Side-chain replacements in a minibinder against a group II intron maturase-specific domain

The target is a bacterial group II intron maturase-specific domain-containing protein.

Target sequence: MRRPANHRIAGRQARSLLAKRLPGSRRSTVRQHLARSQRIAELIWRRWHVGPGQWRLKHLRWYLLTRTAHLGSGTRYRHWLTVRLLIVALDKDSWIERLDGPWVRPSGERGELKPGRPPNLPSPPSDWDSGP

Starting minibinder sequence: GLGEEEEEEKLNLAVDQVTEKIMDKYAERVEDLANRIKDEREIRRGFRKILRNAKRKVRRELAGMPLKRKKREEKVRKFEKAFRTVGEDFITR

Predicted complex (target, then binder):
């Protein structure tokens, strides 16, 4: 994905990225995700002049920490859901566990970081990797 | 009951939508200020004026909503704290 020349192009890139993965729905929730993704990309571009193809973890962390800090916990959680959709669409799923904060739950409680849980058993592999 | 919780959530969403729009509008003014002016003292002076205007706008918009005074002032404080963080990003970039 090419580096966008302005904020409007960056916003369209992010919106298109989600629209391809949320096909055909006219539900208000989908529209909110699309509009929010566009806005997120526009704000990141204004700060760093990058689009979704050049995003680093710091760009999404900045958005969640700074642009949603004044919102109620339920609204902040909805912004997090949009960010998660963008991360998945960019094939950056490993970023999700590194973006812990008060936005991961609608209550405002932080999630647990996924620490690397040292394996103390040879057999139970399912929960071994509970974050670094 | 349940109807009260839905009405409270709708009110919180409306407050958040309003404060989000105000944040975006006035943060853009801080960005423009920081890009146009070189002297940090002058930038911070202009920032304080922009922040004062943004807070006034938040108060005016929330005053038309069925919010208790304590809740309204809490939202203004949270808005100001967030706005100062956003502004500092532009000023010290």
């Amino acid at each position: 994905m090419r580096r966008p020349a302005n904020h409007r192009i960056a916003g369209r890139q992010a919106r298109s990225l989600l629209a391809k993965r949320l096909p055909g729905s006219r539900r208000s929730t989908v529209r909110q995700h699309l509009a929010r993704s566009q806005r997120i990309a526009e704000l990141i571009w204004r700060r760093w002049h990058v689009g979704p193809g050049q995003w680093r973890l710091k760009h999404l962390r900045w958005y969640l920490l700074t642009r949603t800090a004044h919102l109620g916990s339920g609204t902040r959680y909805r912004h997090w859901l949009t960010v998660r959709l963008l991360i998945v669409a960019l094939d950056k799923d490993s970023w999700i566990e590194r973006l812990d904060g008060p936005w991961v739950r609608p209550s405002g409680e932080r999630g647990e970081l996924k620490p690397g849980r040292p394996p103390n058993l040879p057999s139970p592999p399912s929960d071994w990797d509970s974050g670094p | 009951g349940l109807g009260e919780e839905e009405e409270e959530e709708k009110l919180n969403l409306a407050v958040d939508q309003v404060t989000e729009k105000i944040m975006d509008k006035y943060a853009e003014r801080v960005e423009d200020l920081a890009n146009r002016i070189k002297d940090e003292r002058e930038i911070r002076r202009g920032f304080r004026k922009i922040l004062r205007n943004a807070k006034r706008k938040v108060r005016r918009e929330l005053a038309g909503m069925p919010l208790k005074r304590k809740k309204r002032e809490e939202k203004v404080r949270k808005f100001e704290k967030a706005f100062r963080t956003v502004g500092e990003d532009f000023i010290t970039r």

All structures and binding outcomes here are predictions from modeled complexes of the two proteins, not measurements.

The first variant, Phe79Tyr, is predicted to be harmless but no improvement, so the starting design remains the parent sequence. Phe79, in the binder's third helix, only grazes target His70. Tyrosine rests more fully against it, and binder Lys78 gains a hydrogen bond to the backbone of target Leu71, without evident benefit.

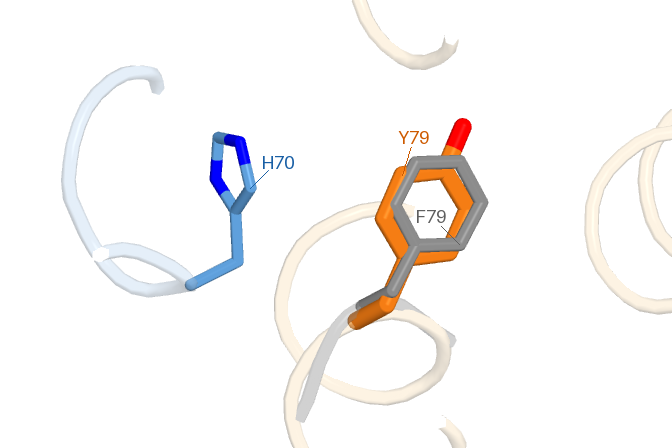
Phe79Tyr beside target His70, with the old side chain in gray, the new one in orange and the target residue in blue. The close-ups each come from a single predicted structure, whose polar contacts are dashed; some don't hold up in repeat predictions, and the text doesn't count them.

Ala14Met/Glu31Asp has higher predicted affinity and becomes the parent sequence. Both positions lie in the binder's first helix. Residue 14 makes no consistent target contact as alanine or methionine. The shorter acid at 31 keeps its salt bridge to target Arg46, and binder Glu28 now also packs against that arginine. Because the replacements come together, neither can be credited alone.

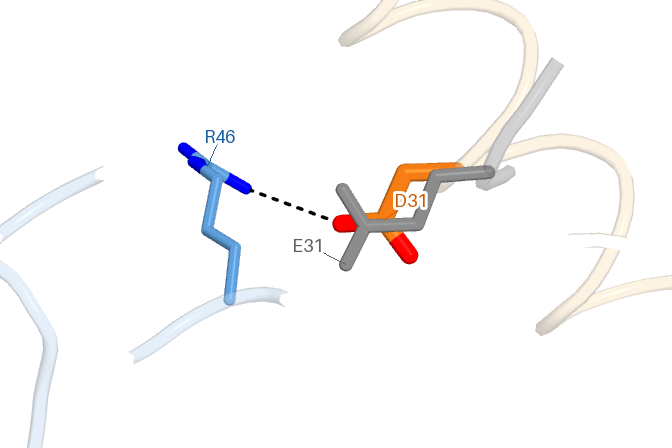
Glu31Asp with target Arg46.

Asp16Leu, in the first helix, is expected to hurt badly. The parent's aspartate lies against target Leu71 and Thr75 and hydrogen-bonds to Thr75 and the backbone of Gly72. With leucine, the model finds no reliable placement for the binder. Leucine is similar in size, but its side chain cannot form hydrogen bonds, a likely reason for the loss.

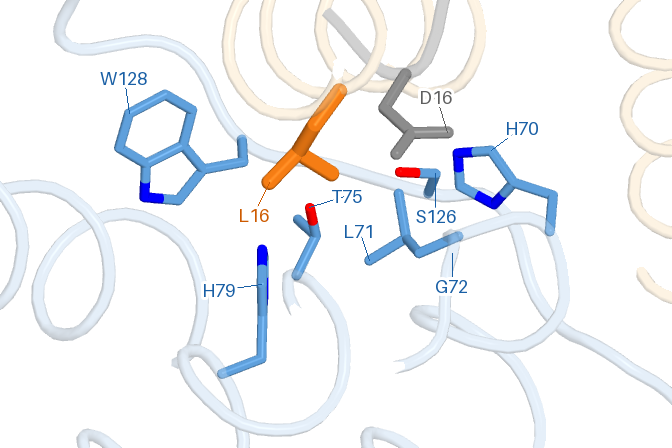
Asp16Leu among target residues including Leu71, Gly72 and Thr75.

For Glu28Asp, the predicted effect is negative, and the glutamate stays. Binder Glu28 both packs against target Arg46 and pairs with its charge. Aspartate keeps the salt bridge but loses the packing, which passes to binder Asp31. The extra methylene of glutamate seems to give a better fit at position 28.

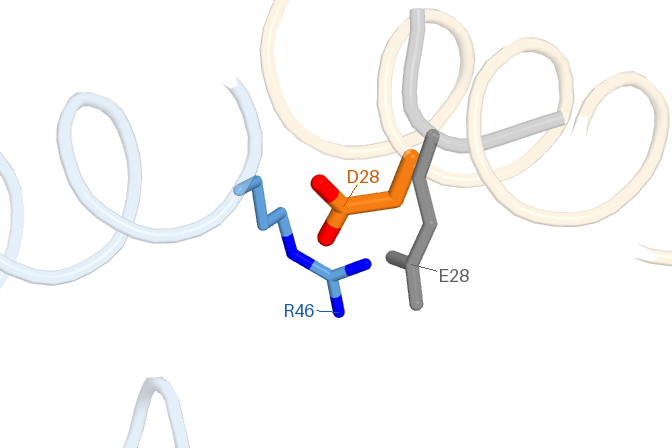
Glu28Asp with target Arg46.

Asp16Glu makes the design far less likely to bind, by the model. Although the charge is preserved, no dependable bound arrangement emerges. Taken with the leucine result, this suggests that the hydrogen bonds to target Gly72 and Thr75 need a carboxylate held at aspartate's short distance from the binder backbone.

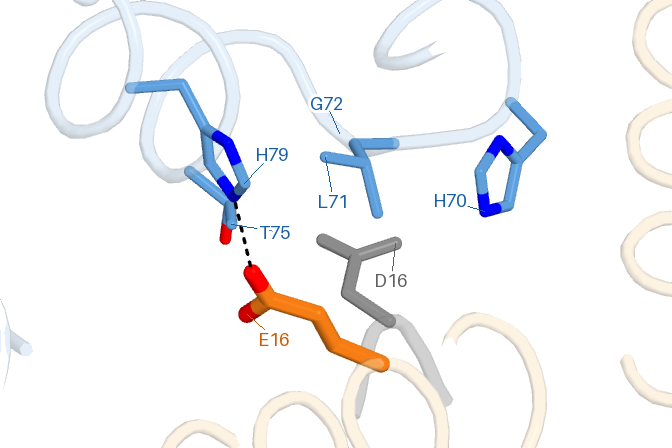
Asp16Glu near target His70, Leu71, Gly72, Thr75 and His79.

Predicted affinity is much lower with Asp89Glu, near the end of the binder's third helix. Both aspartate and glutamate hydrogen-bond to target Trp62, so the contacts do not explain the drop. The parent sequence keeps Asp89.

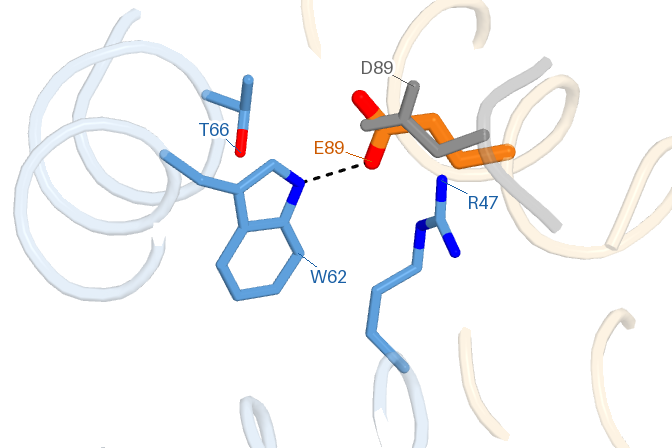
Asp89Glu with target Arg47, Trp62 and Thr66.

Glu9Trp/Asp24Glu, a pair in the first helix, is predicted to be very harmful. Binder Glu9 forms a salt bridge with target Arg78, whereas tryptophan merely brushes target Glu112. Binder Asp24 bridges target Arg39 and Arg67, whereas glutamate engages only Arg39. The binder also shifts, and its Phe90 comes against target Arg47. Lost charge pairing is a plausible cause, but the blame cannot be divided between the replacements.

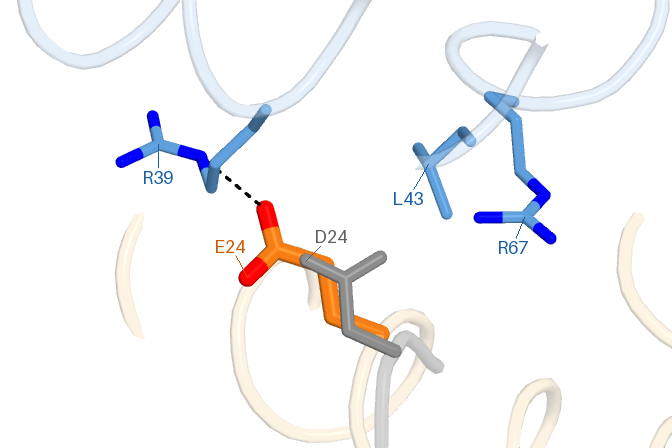
Asp24Glu with target Arg39, Leu43 and Arg67.

Asp24Ala/Val86Ile has a strongly negative predicted effect, and the binder's position becomes uncertain. Alanine removes the carboxylate that pairs with target Arg39 and Arg67. Isoleucine adds bulk in the third helix, where binder Val86 fits against target Thr66 and Arg67. Either change could be responsible, and neither is kept.

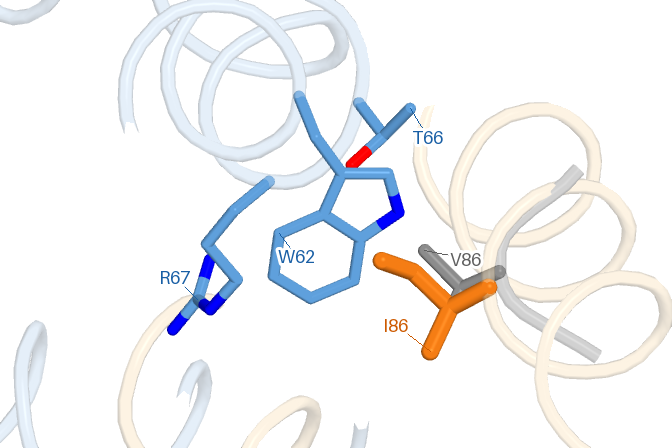
Val86Ile with target Trp62, Thr66 and Arg67.

With Ala82Gly, predicted affinity is essentially unchanged, and the parent sequence stands. The alanine, in the third helix, touches target His70, while glycine has no lasting contact. Elsewhere, binder Asp89 gains a salt bridge to target Arg47, and binder Glu20 loses its bridge to target Arg39. The methyl group appears dispensable, though these other changes may mask its contribution.

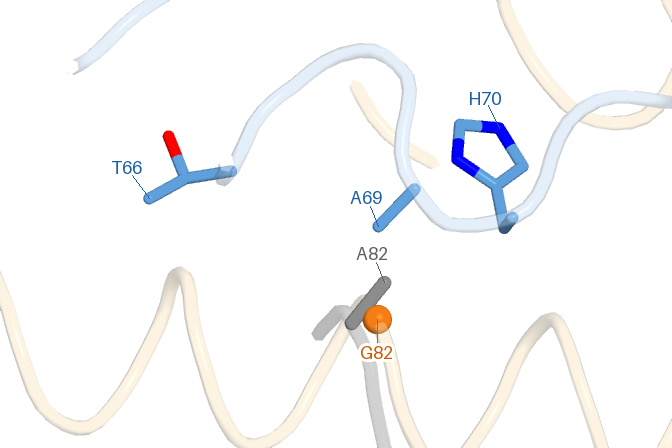
Ala82Gly with target Thr66, Ala69 and His70.

Asp24Val is expected to hurt severely. Valine cannot replace the salt bridges to target Arg39 and Arg67, and the model no longer settles on a complex. This variant isolates binder position 24, and it agrees with the paired variants containing glutamate or alanine there: a short acid seems best suited to engage these arginines together.

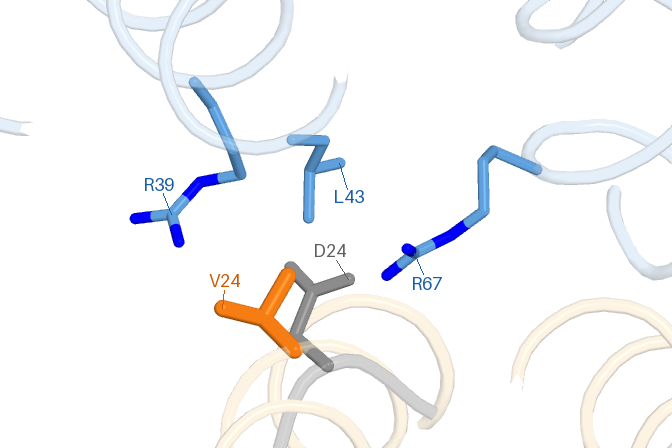
Asp24Val with target Arg39, Leu43 and Arg67.

By the model, Leu13Lys/Phe79Leu is much less likely to bind, and it yields no trustworthy complex. In the parent sequence, Leu13 lightly contacts target Thr75, Arg78 and Pro132, and Phe79 skims target His70. Lysine may be repelled by Arg78, or losing the aromatic ring may disturb the binder's own packing. The pair does not distinguish these possibilities.

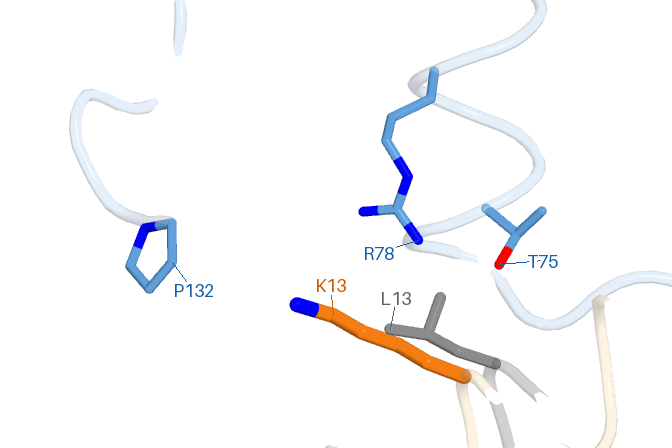
Leu13Lys with target Thr75, Arg78 and Pro132.

Glu20Met, in the first helix, is predicted to be helpful and enters the parent sequence. The glutamate's salt bridge to target Arg39 gives way to methionine packing against target Arg39, Leu71 and Pro132, and binder Gln17 also meets Pro132. A flexible nonpolar chain apparently gains more from this partly hydrophobic patch than the acid gains from charge pairing.

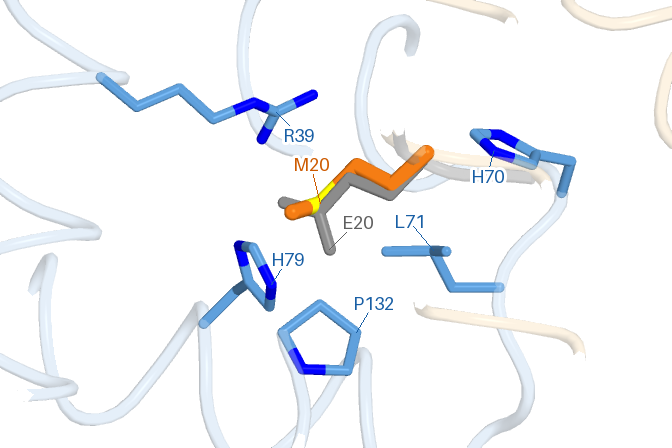
Glu20Met among target Arg39, His70, Leu71, His79 and Pro132.

Ala82Leu lowers predicted affinity relative to this new parent sequence. Alanine sits against target His70, but the leucine variant docks differently, with residue 82 against target Arg21 and Val88. Since glycine is tolerated, the likely explanation is that the original arrangement has room only for a small residue.

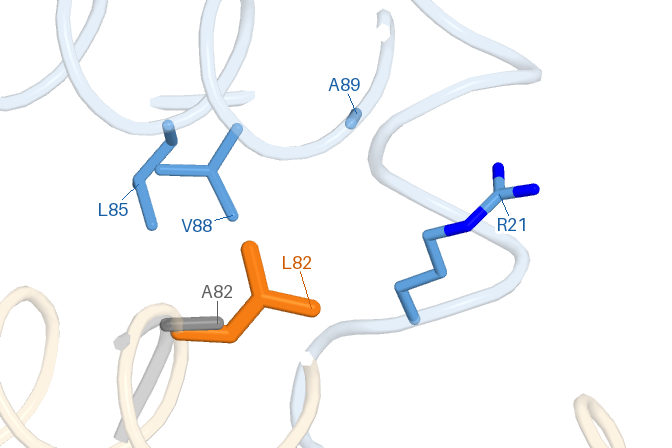
Ala82Leu with target Arg21, Leu85, Val88 and Ala89, the old binder superimposed on the new pose.

The predicted effect of Met20Tyr is large and negative, so methionine stays. Tyrosine keeps the contact with target Leu71, reaches His79 and hydrogen-bonds to Tyr63, but gives up target Arg39 and Pro132. Its rigid ring probably adapts to this site less well than methionine does, and the added hydrogen bond does not compensate.

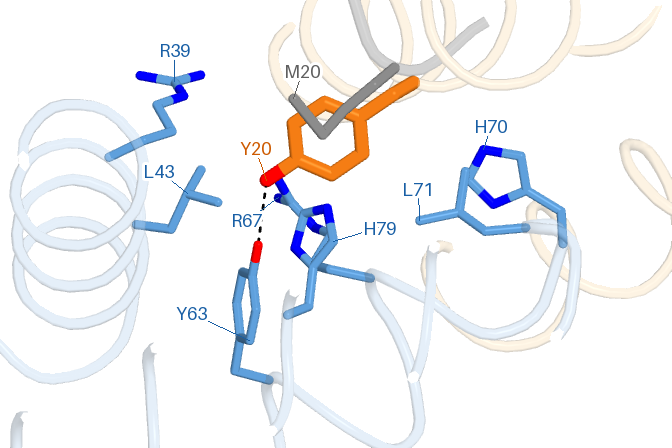
Met20Tyr among target residues including Arg39, Tyr63, Leu71 and His79.

Thr19Asn is expected neither to help nor to hurt, and is not carried forward. Threonine, in the first helix, lies at the edge of contact with target His70 and Leu71, and asparagine keeps only a faint contact with His70. Binder Glu9 gains a salt bridge to target Arg78 and binder Leu13 packs against the same arginine, with no net predicted gain.

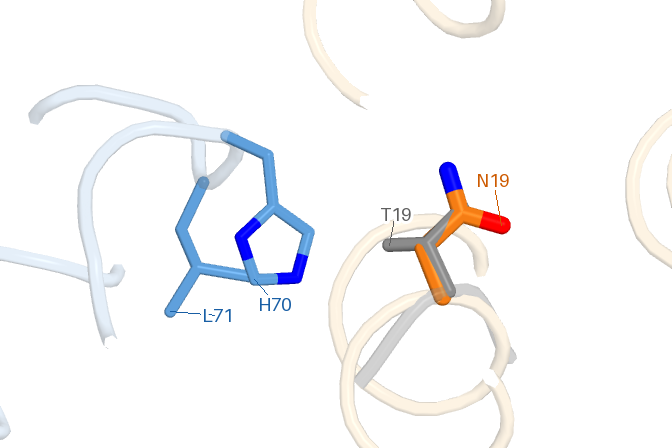
Thr19Asn with target His70 and Leu71.

Leu13Glu raises predicted affinity and is kept. Leucine's glancing contacts with target Thr75, Arg78 and Pro132 are exchanged for a salt bridge to Arg78, which binder Glu9 now engages as well. Binder Thr19 gains a hydrogen bond to target His70, and binder Met20 packs against target His79, while binder Gln17 and Met20 leave target Pro132. Better charge complementarity around Arg78 is the probable benefit, consistent with the poor prediction for the variant containing Lys13.

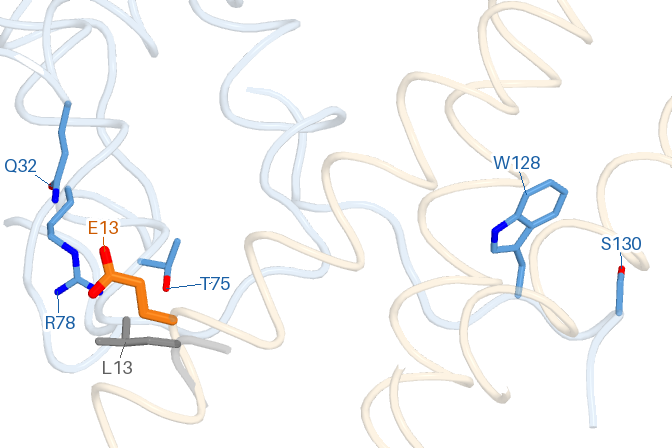
Leu13Glu among target residues including Thr75, Arg78 and Trp128.

The best design overall is Leu13Glu/Ala14Met/Glu20Met/Glu31Asp. Its predicted affinity is far higher than that of the starting design, and its interface is modeled with confidence.

Final sequence: GLGEEEEEEKLNEMVDQVTMKIMDKYAERVDDLANRIKDEREIRRGFRKILRNAKRKVRRELAGMPLKRKKREEKVRKFEKAFRTVGEDFITR

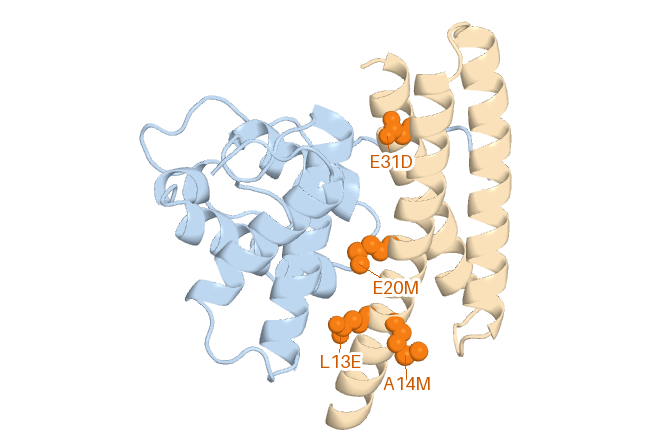
The final complex, with the target in pale blue, the binder in pale orange and the side chains that differ from the start as orange spheres.

The predictions favor a binder that meets this arginine-rich surface with precisely placed acids. On the first helix, Glu9 and Glu13 pair with target Arg78, Asp24 with target Arg39 and Arg67, and Glu28 with target Arg46, while Asp16 hydrogen-bonds to target Gly72 and Thr75. On the third helix, Asp89 engages target Arg47 and Trp62, and the binder's terminal Arg93 adds contacts with target Arg46 and Arg47. Binder Met14 and Asp31 are favored as a pair, although neither makes a steady contact in the final complex.

Between the charges, the predictions favor close packing: a flexible methionine at binder position 20 against target Arg39 and His79, binder Met23, Lys78 and a small residue at 82 around target His70, and binder Thr85 and Val86 against target Thr66. They disfavor nonpolar replacements for binder Asp16 or Asp24, tyrosine at 20 and leucine at 82. They also caution against treating the acids as interchangeable, preferring aspartate at 16, 89 and probably 24, but glutamate at 28.